Shaping a minibinder against a bacterial response regulatory domain

The target is a bacterial protein containing a response regulatory domain, and the binder is a 65-residue minibinder that meets it with two helices. All structures and outcomes here come from computational prediction, and none has been measured in an assay.

Target sequence: MVNLINKISSMETGKKKIMIVDDDKVLLEELEEALASNGYDIVAINDSTAVLNTAHRVKPNLILLDLKMPRINGHQVAIKLKNSPQTANIPIIAMTGYFTREEHIELLTVCGMETCLKKPFNLPDVVACIEKVLNKSKQAQ

Starting design: MEENFTEKEIKERLKEIAWYLIEFEIKEEELDEEELREVRRKEEKKWKEMVYLLKLYRRKKRRKQ

Folding the sequences together gives this model.
């Protein structure tokens, strides 16, 4: 019996899935609402300890990752994601609160991040960054 | 600083520096003025090392082509 679960999964395969990781619940709600309005499926995570298991289960097309989180540094999370074969190919965009220089972007790229967004950011820049990264990943496949 | 690092050694050292610089950003908000001066001195040293290693890394990547 092909069931409702298969139909629901089929209906969702056309949307890109974005996982957002940040300890700021207000920012998460704003990003989730804004990105969903732009046609993305969103998984928002406030708890950095849940990131690896959630990414394995959900298999997002892209992760927005806050570098400045209590208890577990976002850089450590990024390293763990890149060391797991199941999540290593998922592009990561870092979110950071300071101005990003070319050397910093290059350093983050050596650490496995695709690029970064400087907080505070506006929605058009976030959407444009996501689309640029997703198109690059599509070409590599 | 050793100029004959392999690409792998340079990459691993850059990862250590990335961790260190992000840790500075997190701690800076909680420090008093004396602690902040010491952290800024260490951060400046790490920044200079990062710039040097990135130059070496770029050279190693170009030579592989």
């Amino acid at each position: 019996m092909v069931n409702l679960i298969n139909k629901i999964s089929s209906m969702e395969t056309g949307k890109k899935k974005i996982m957002i990781v940040d300890d700021d619940k207000v920012l998460l709600e704003e990003l989730e609402e804004a990105l969903a309005s732009n046609g993305y499926d969103i998984v928002a995570i406030n708890d950095s300890t849940a990131v690896l298991n959630t990414a394995h289960r959900v298999k997002p097309n892209l992760i927005l990752l806050d570098l400045k989180m209590p208890r577990i540094n976002g850089h450590q999370v990024a390293i763990k994601l890149k060391n797991s074969p199941q999540t290593a190919n998922i592009p990561i965009i870092a979110m950071t609160g300071y101005f990003t220089r070319e050397e910093h972007i290059e350093l983050l790229t050596v650490c496995g991040m695709e690029t970064c967004l400087k907080k505070p950011f506006n929605l058009p820049d976030v959407v444009a960054c996501i689309e640029k990264v997703l198109n690059k990943s599509k070409q590599a496949q | 600083m050793e100029e004959n690092f392999t690409e792998k050694e340079i990459k691993e050292r850059l990862k250590e520096i990335a961790w260190y610089l992000i840790e500075f950003e997190i701690k800076e908000e909680e420090l008093d003025e004396e602690e902040l001066r010491e952290v800024r001195r260490k951060e400046e040293k790490k920044w200079k090392e990062m710039v040097y290693l990135l130059k070496l890394y770029r050279r190693k990547k170009r030579r592989k082509q």

The site on the target includes helical residues such as His75, Gln76 and a stretch from Glu103 to Cys111, together with loop residues such as Lys68, Asn73, Tyr98, Phe99 and Arg101. Below, residues numbered up to 65 are the binder's, and higher numbers are the target's. Each variant is built on the current lead and compared with it, beginning with the starting design.

What does Ala18Ser + Leu54Gln do to the starting design?

Prediction: Binding is reduced, and the variant cannot be placed reliably on the target. Ala18, in the binder's first helix, rests against the target's Leu107, while Leu54, in the second, lies along Glu103 and Glu106. Both swaps put polar groups into packing positions, which may be the cost, though their effects cannot be separated.

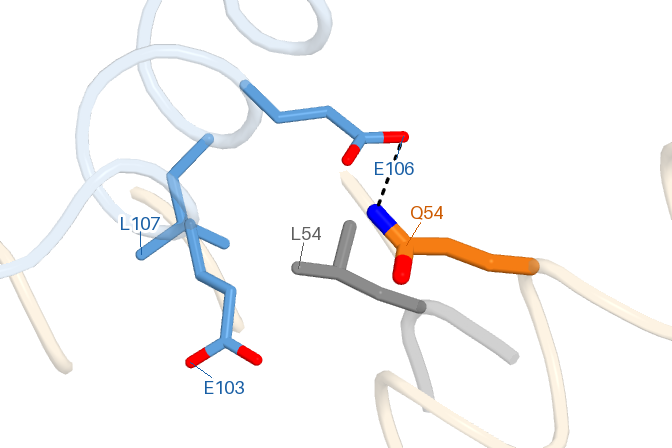
Leu54Gln is shown near the target's Glu103, Glu106 and Leu107, with the old side chain gray, the new one orange and target residues blue. Only one of the repeated predictions is pictured each time, with dashes for its possible hydrogen bonds; some don't hold up in repeat predictions, and the text doesn't count them.

How does Glu23Gln + Ile26Glu + Leu54Lys + Tyr57Asp fare?

Prediction: This variant also has reduced binding and an uncertain position. In the lead, Glu23 grazes Asn73, Ile26 leans on Lys68, Leu54 meets Glu103 and Glu106, and Tyr57 covers Val110. Although Glu26 and Lys54 could complement nearby target charges, replacing so much nonpolar surface probably outweighs any attraction.

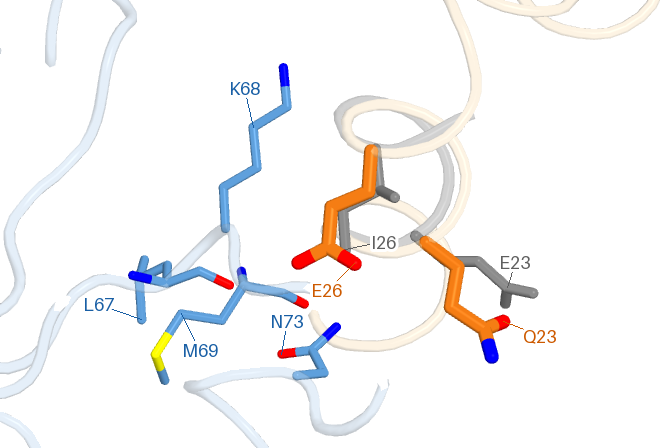
Ile26Glu and Glu23Gln are shown near Leu67, Lys68, Met69 and Asn73, with the variant laid onto the earlier design's pose.

What happens with Trp19Lys + Trp47Phe?

Prediction: Binding is improved, and both swaps enter the current lead. Trp19 lay against His75 and Gln76, whereas Lys19 only brushes His75. On the second helix, Phe47 keeps the tryptophan's contacts with Arg101 and Glu103 and also reaches His104. The binder's Glu43 now touches and hydrogen-bonds to Tyr98. The smaller ring may fit this patch better, but neither swap is tested alone.

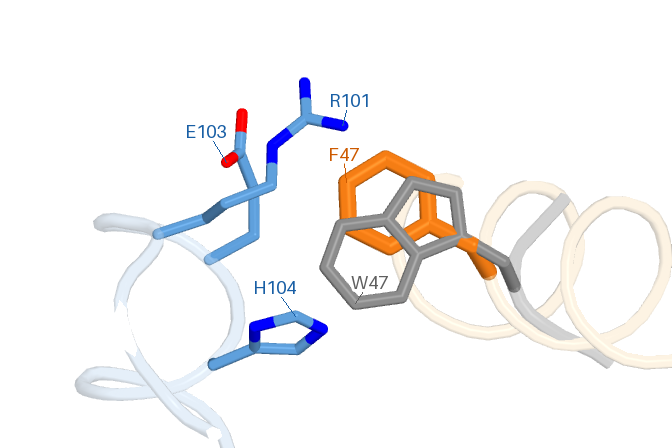
Trp47Phe is shown beside the target's Arg101, Glu103 and His104.

And Lys11Thr + Ala18Ser + Glu25Gln + Leu54Ile?

Prediction: Binding is greatly reduced, with no dependable bound arrangement. In the lead, Lys11 touches Val110, Ala18 touches Leu107, Glu25 lies against Lys68 and Tyr98, and Leu54 lies against Glu103 and Glu106. Threonine and isoleucine branch close to the backbone and suit helices less well, which could contribute. Ser18 appears in a second losing variant, again with other swaps.

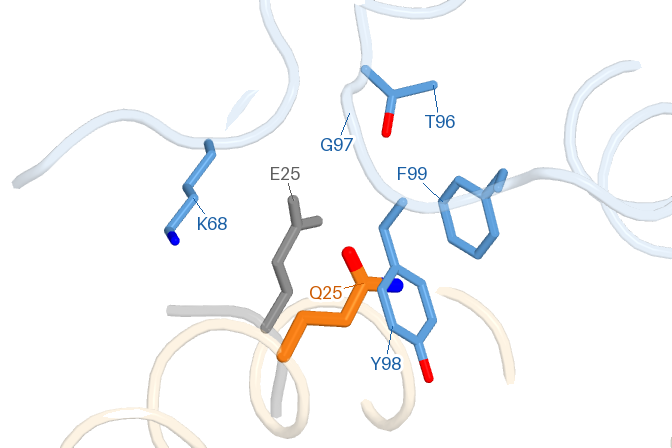
Glu25Gln is shown near the target's Lys68, Tyr98 and Phe99.

What comes of Ala18Glu + Ile26Lys?

Prediction: The pair leaves binding sharply reduced and the binder's placement in doubt. Glu18 would bring a charge to the nonpolar Leu107, where alanine sat. Ile26 lightly touches Lys68, Met69 and Asn73, so a lysine there would approach another positive charge. Either mismatch could account for the loss.

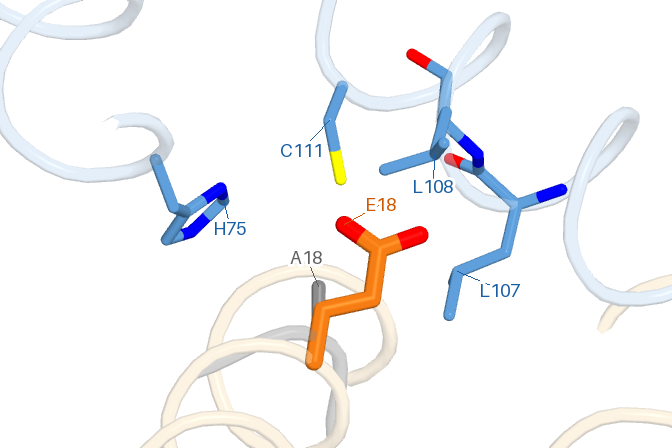
Ala18Glu is shown near His75, Leu107, Leu108 and Cys111, with the variant laid onto the earlier design's pose.

What is the effect of Lys19Thr alone?

Prediction: Binding is essentially unchanged, so Lys19 stays. Lysine skims His75, and threonine skims Asn73, His75 and Ile79. Elsewhere, the binder's Ala18 gains contact with His75 while Glu43 loses its packing against Tyr98. Neither residue at position 19 engages the target firmly, which may be why the exchange matters little.

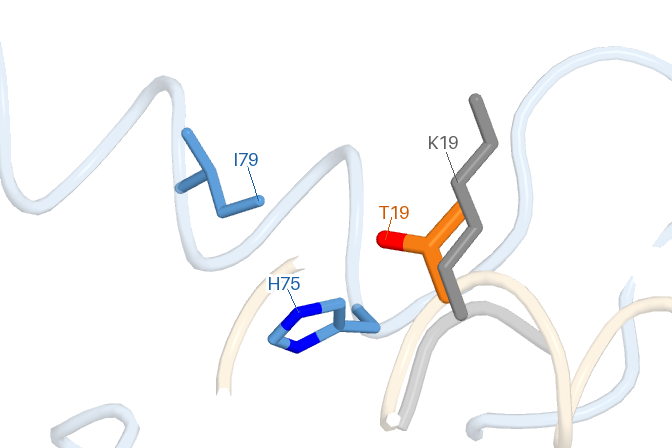
Lys19Thr is shown beside the target's His75 and Ile79.

How does Lys19Tyr + Glu25Ala compare?

Prediction: This pair gives improved binding and is carried forward. Tyr19 settles against Gln76, where lysine had only a faint touch on His75. Ala25 still meets Lys68 and Tyr98, so those contacts do not require glutamate. The binder's Lys15 and Ala18 now meet His75, and Glu23 hydrogen-bonds to Asn73. Together the swaps seem to seat the first helix more closely.

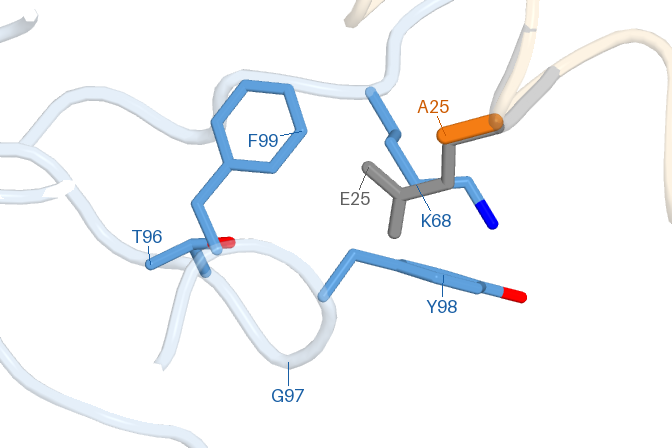
Glu25Ala is shown near the target's Lys68, Tyr98 and Phe99.

What about Ile26Met + Glu43Asp?

Prediction: Binding is reduced. Met26 leans on Lys68 as isoleucine did, and position 43 has no lasting target contact before or after. What disappears is the salt bridge from the binder's Glu29 to Lys68. Methionine may disturb that neighboring pair, but the aspartate could also be responsible for the decline.

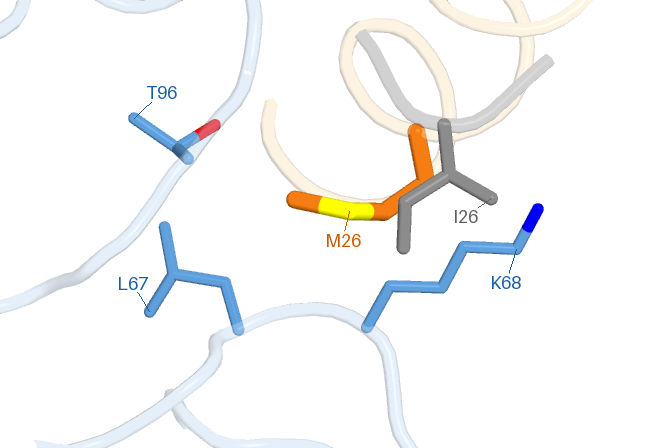
Ile26Met is shown near Leu67, Lys68 and Thr96, with the old binder laid onto the new pose.

Where does Lys11Met + Ala18Tyr leave the design?

Prediction: It leaves binding greatly reduced. Tyr18 keeps alanine's contacts with His75 and Leu107, reaches Leu108 and Cys111, and hydrogen-bonds to His75. However, Met11 hardly reaches Val110, the binder's Lys15 loses His75, Ile22 loses Leu67, and Tyr19 shifts from Gln76 to Ile79. The bulky ring may win its own contacts by displacing the rest of the helix.

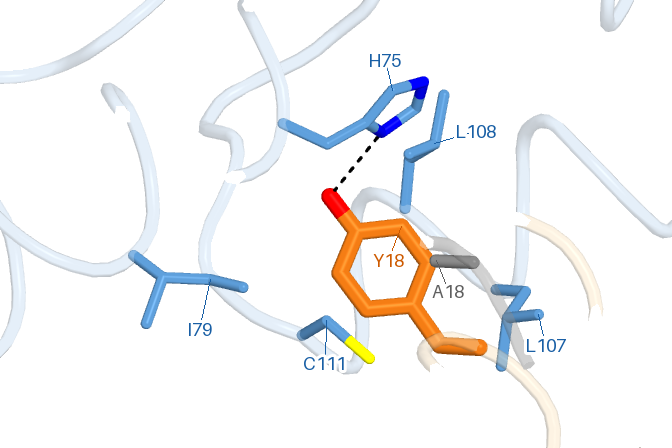
Ala18Tyr is shown among the target's His75, Ile79, Leu107, Leu108 and Cys111.

What follows from Lys11Arg + Ala18Tyr + Leu21Phe + Ile22Glu?

Prediction: Binding is again much reduced, and the model finds no convincing placement. These first-helix positions all touch the target in the lead: Lys11 at Val110, Ala18 at His75 and Leu107, Leu21 at Phe99, and Ile22 among Leu67, Asn73, His75 and Phe99. Crowding from the new rings and burial of a charge at position 22 are both plausible causes.

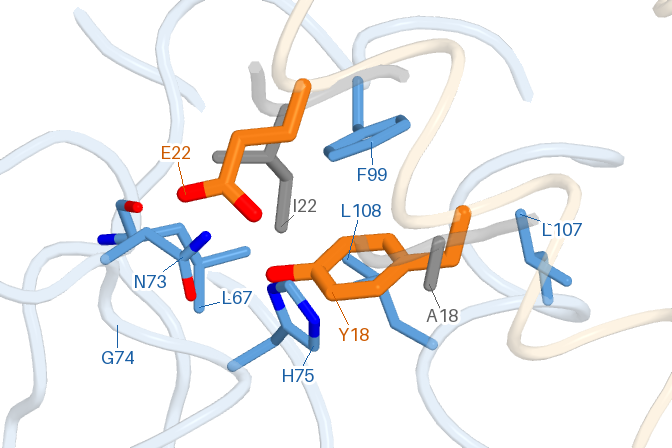
Ala18Tyr and Ile22Glu are shown near the target's Leu67, Asn73, His75, Phe99 and Leu107.

How does the design respond to Glu29Trp + Phe47Tyr?

Prediction: The result is reduced binding. Trp29 gives up the salt bridge to Lys68 for a glancing touch. Tyr47 retains the phenylalanine's packing against Arg101 and His104 and meets Glu103 through a hydrogen bond instead. The lost charge pair is the likelier cause, though the swaps are not separated.

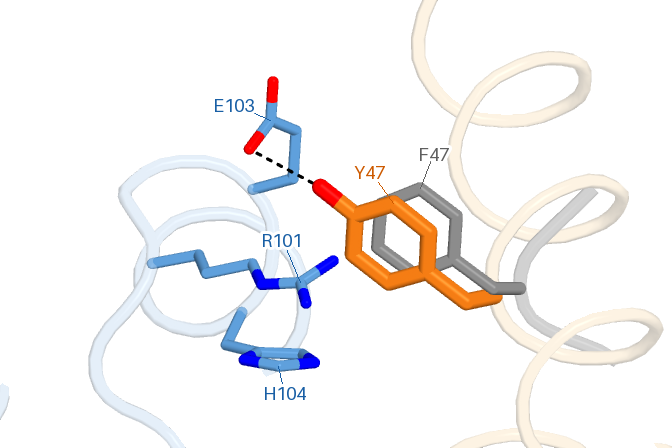
Phe47Tyr is shown beside the target's Arg101, Glu103 and His104.

What does Glu43Asp do by itself?

Prediction: Binding is reduced by this single swap. Glu43, on the second helix, has no persistent target contact in the lead, whereas Asp43 hydrogen-bonds to Tyr98, and the binder's Val51 gains contact with Glu103. These contacts do not explain the loss. Aspartate's weaker preference for helices is one possibility.

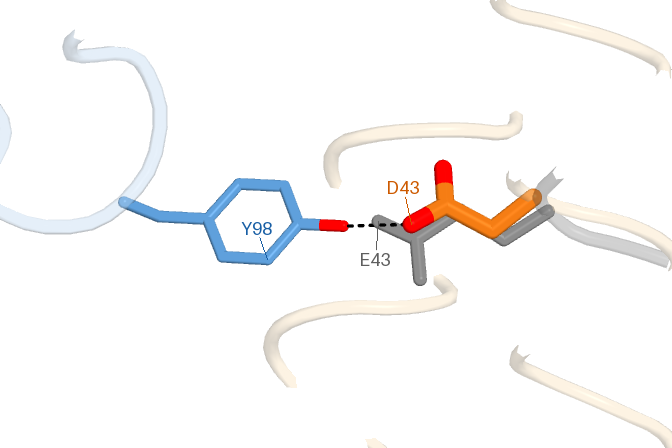
Glu43Asp is shown with the target's Tyr98.

What is the outcome of Tyr19His + Ile26Val + Phe47Asn + Arg58His?

Prediction: Binding is about the same, and the lead is kept. His19 only grazes His75 and Gln76, Val26 stays against Lys68, and Asn47 trades the ring's packing for a hydrogen bond to His104. His58 drops the salt bridge to Glu106, and the binder's Lys15 loses its packing on His75. The contacts do not explain this tolerance, but it suggests that Tyr19, Phe47 and Arg58 are replaceable.

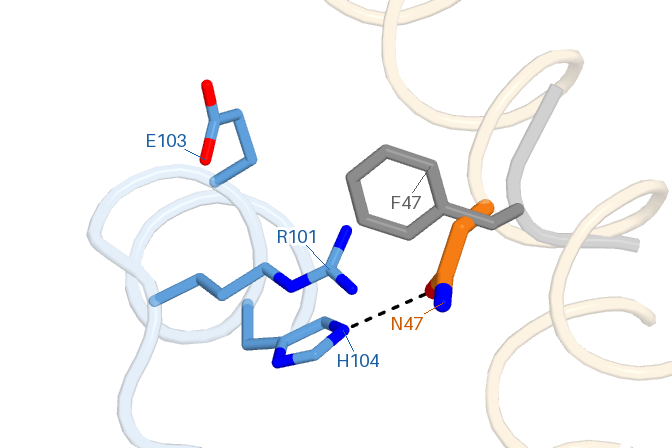
Phe47Asn is shown beside the target's Arg101, Glu103 and His104.

How about Glu7Ile + Ala18Leu + Val39Leu + Lys42Met?

Prediction: Binding is improved, and all four swaps join the lead. Leu18 extends alanine's reach from His75 and Leu107 to Phe99, Leu108 and Cys111, while the binder's Ala25 loses touch with Lys68. Positions 7, 39 and 42 make no sustained target contact either way. Leucine plausibly fills this largely nonpolar pocket without tyrosine's bulk, although the other swaps may help indirectly.

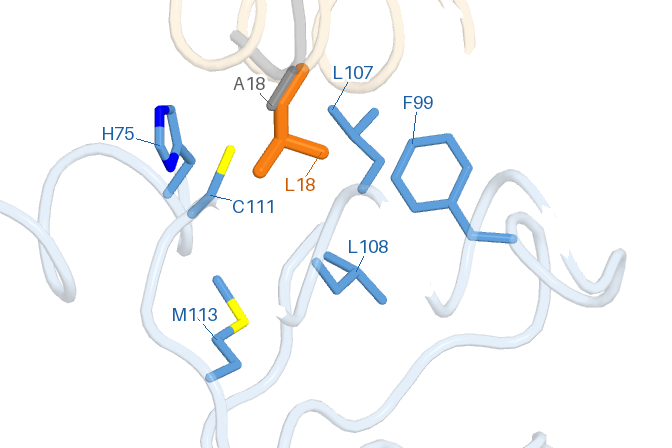
Ala18Leu is shown among the target's His75, Phe99, Leu107, Leu108, Cys111 and Met113.

What happens under Glu23Val + Glu43Ile?

Prediction: A large reduction in binding follows, and the complex has no trustworthy arrangement. In this lead, Glu23 hydrogen-bonds to Asn73 and Glu43 to Tyr98. Valine and isoleucine side chains can form neither bond, and both are less suited to helices than glutamate. Either effect could contribute.

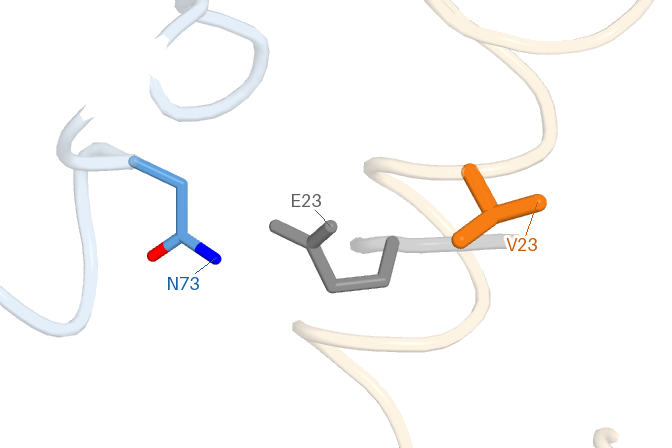
Glu23Val is shown near the target's Asn73, with the variant laid onto the earlier design's pose.

What does Lys15Ser do on its own?

Prediction: Binding is improved, and Ser15 is carried forward. Lys15 lay against His75 and Cys111 and had a backbone hydrogen bond to His75. Serine gives up the packing, keeps the backbone bond and adds a side-chain hydrogen bond to the same histidine. The gain belongs to this swap, probably because a short hydroxyl group suits the space beside His75.

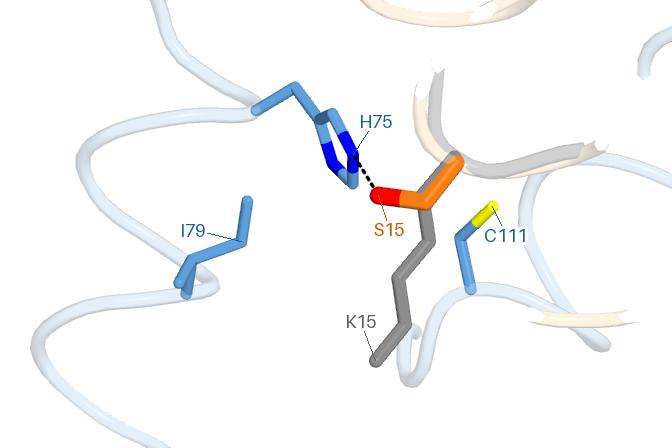
Lys15Ser is shown beside the target's His75, Ile79 and Cys111.

How does Glu43Asp + Met50Val turn out?

Prediction: The pair leaves binding about unchanged and is not adopted. Position 43 has no stable contact in either design. Val50 keeps Leu107 but loses methionine's reach to Glu103 and His104. Perhaps in compensation, the binder's Leu18 regains Phe99, and Tyr19 touches Asn73 and forms a backbone hydrogen bond with it. Asp43 therefore does not always bring a net loss.

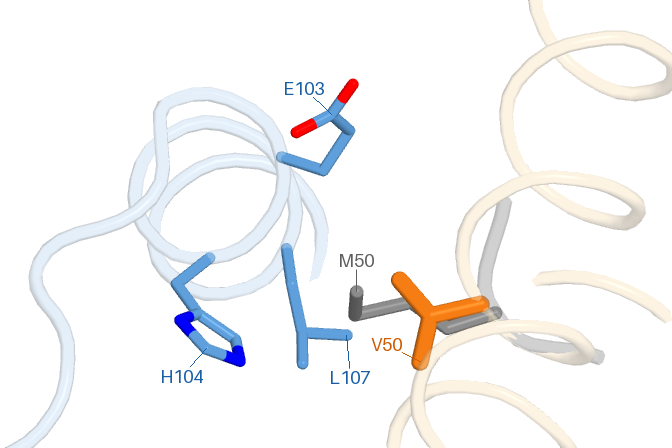
Met50Val is shown beside the target's Glu103, His104 and Leu107.

What results from Tyr19Glu + Leu21Asp + Ile22Leu + Phe47Gln?

Prediction: Binding is greatly reduced. Glu19 still lies against Gln76 and hydrogen-bonds to it, Asn73 and His75. Leu22 keeps isoleucine's partners, and Leu18 gains Phe99. However, Asp21 puts a charge against Phe99 where leucine sat, Gln47 only skims the patch that phenylalanine covered, and Ser15 loses its backbone bond to His75. The new hydrogen bonds apparently cannot repay these costs.

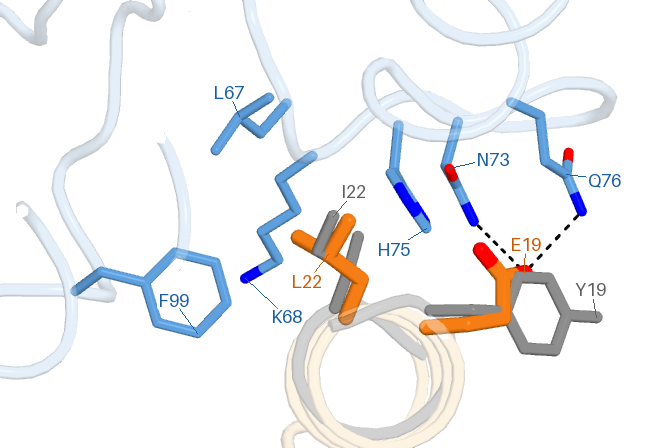
Ile22Leu and Tyr19Glu are shown near the target's Leu67, Asn73, His75, Gln76 and Phe99.

The best design overall is the lead produced by Lys15Ser. Relative to the start, it carries Glu7Ile + Lys15Ser + Ala18Leu + Trp19Tyr + Glu25Ala + Val39Leu + Lys42Met + Trp47Phe. Its predicted binding is greatly improved, and its interface is modelled with confidence.

Final design: MEENFTIKEIKERLSEILYYLIEFAIKEEELDEEELRELRRMEEKKFKEMVYLLKLYRRKKRRKQ

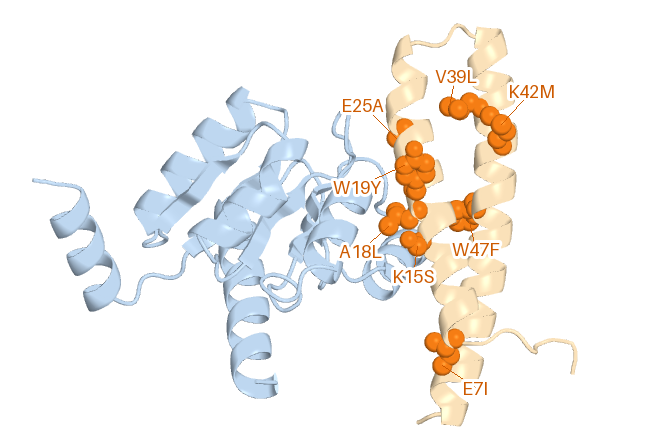
The whole final complex is shown with the target pale blue, the binder pale orange and side chains that differ from the start as orange spheres.

What, then, does this target want from a binder? The predictions favor a nonpolar core on the first helix: a medium-sized Leu18 among the target's His75, Leu107, Leu108 and Cys111, with Leu14 against Leu107, Leu21 against Phe99, and Ile22 between Leu67, His75 and Phe99. Around it they favor a small hydrogen-bonding Ser15 for His75, Glu23 for Asn73, and Ile26 with acidic Glu29 for Lys68. Lys11 lies against Val110 and Tyr19 against Gln76, though position 19 accepts some variety.

On the second helix, Phe47, Met50, Leu54 and Tyr57 cover the target from Arg101 to Val110, and Arg58 pairs with Glu106. Positions 47, 50 and 58 each tolerate a change when it comes with other swaps.

The predictions disfavor variants with serine, glutamate or tyrosine at position 18, acids at 21 or 22, charges at 26, replacement of Leu54, or loss of the Glu29 salt bridge. These warnings come from combined swaps, so individual blame remains uncertain. An added hydrogen bond alone is a poor guide, since several variants gain one and still lose predicted binding.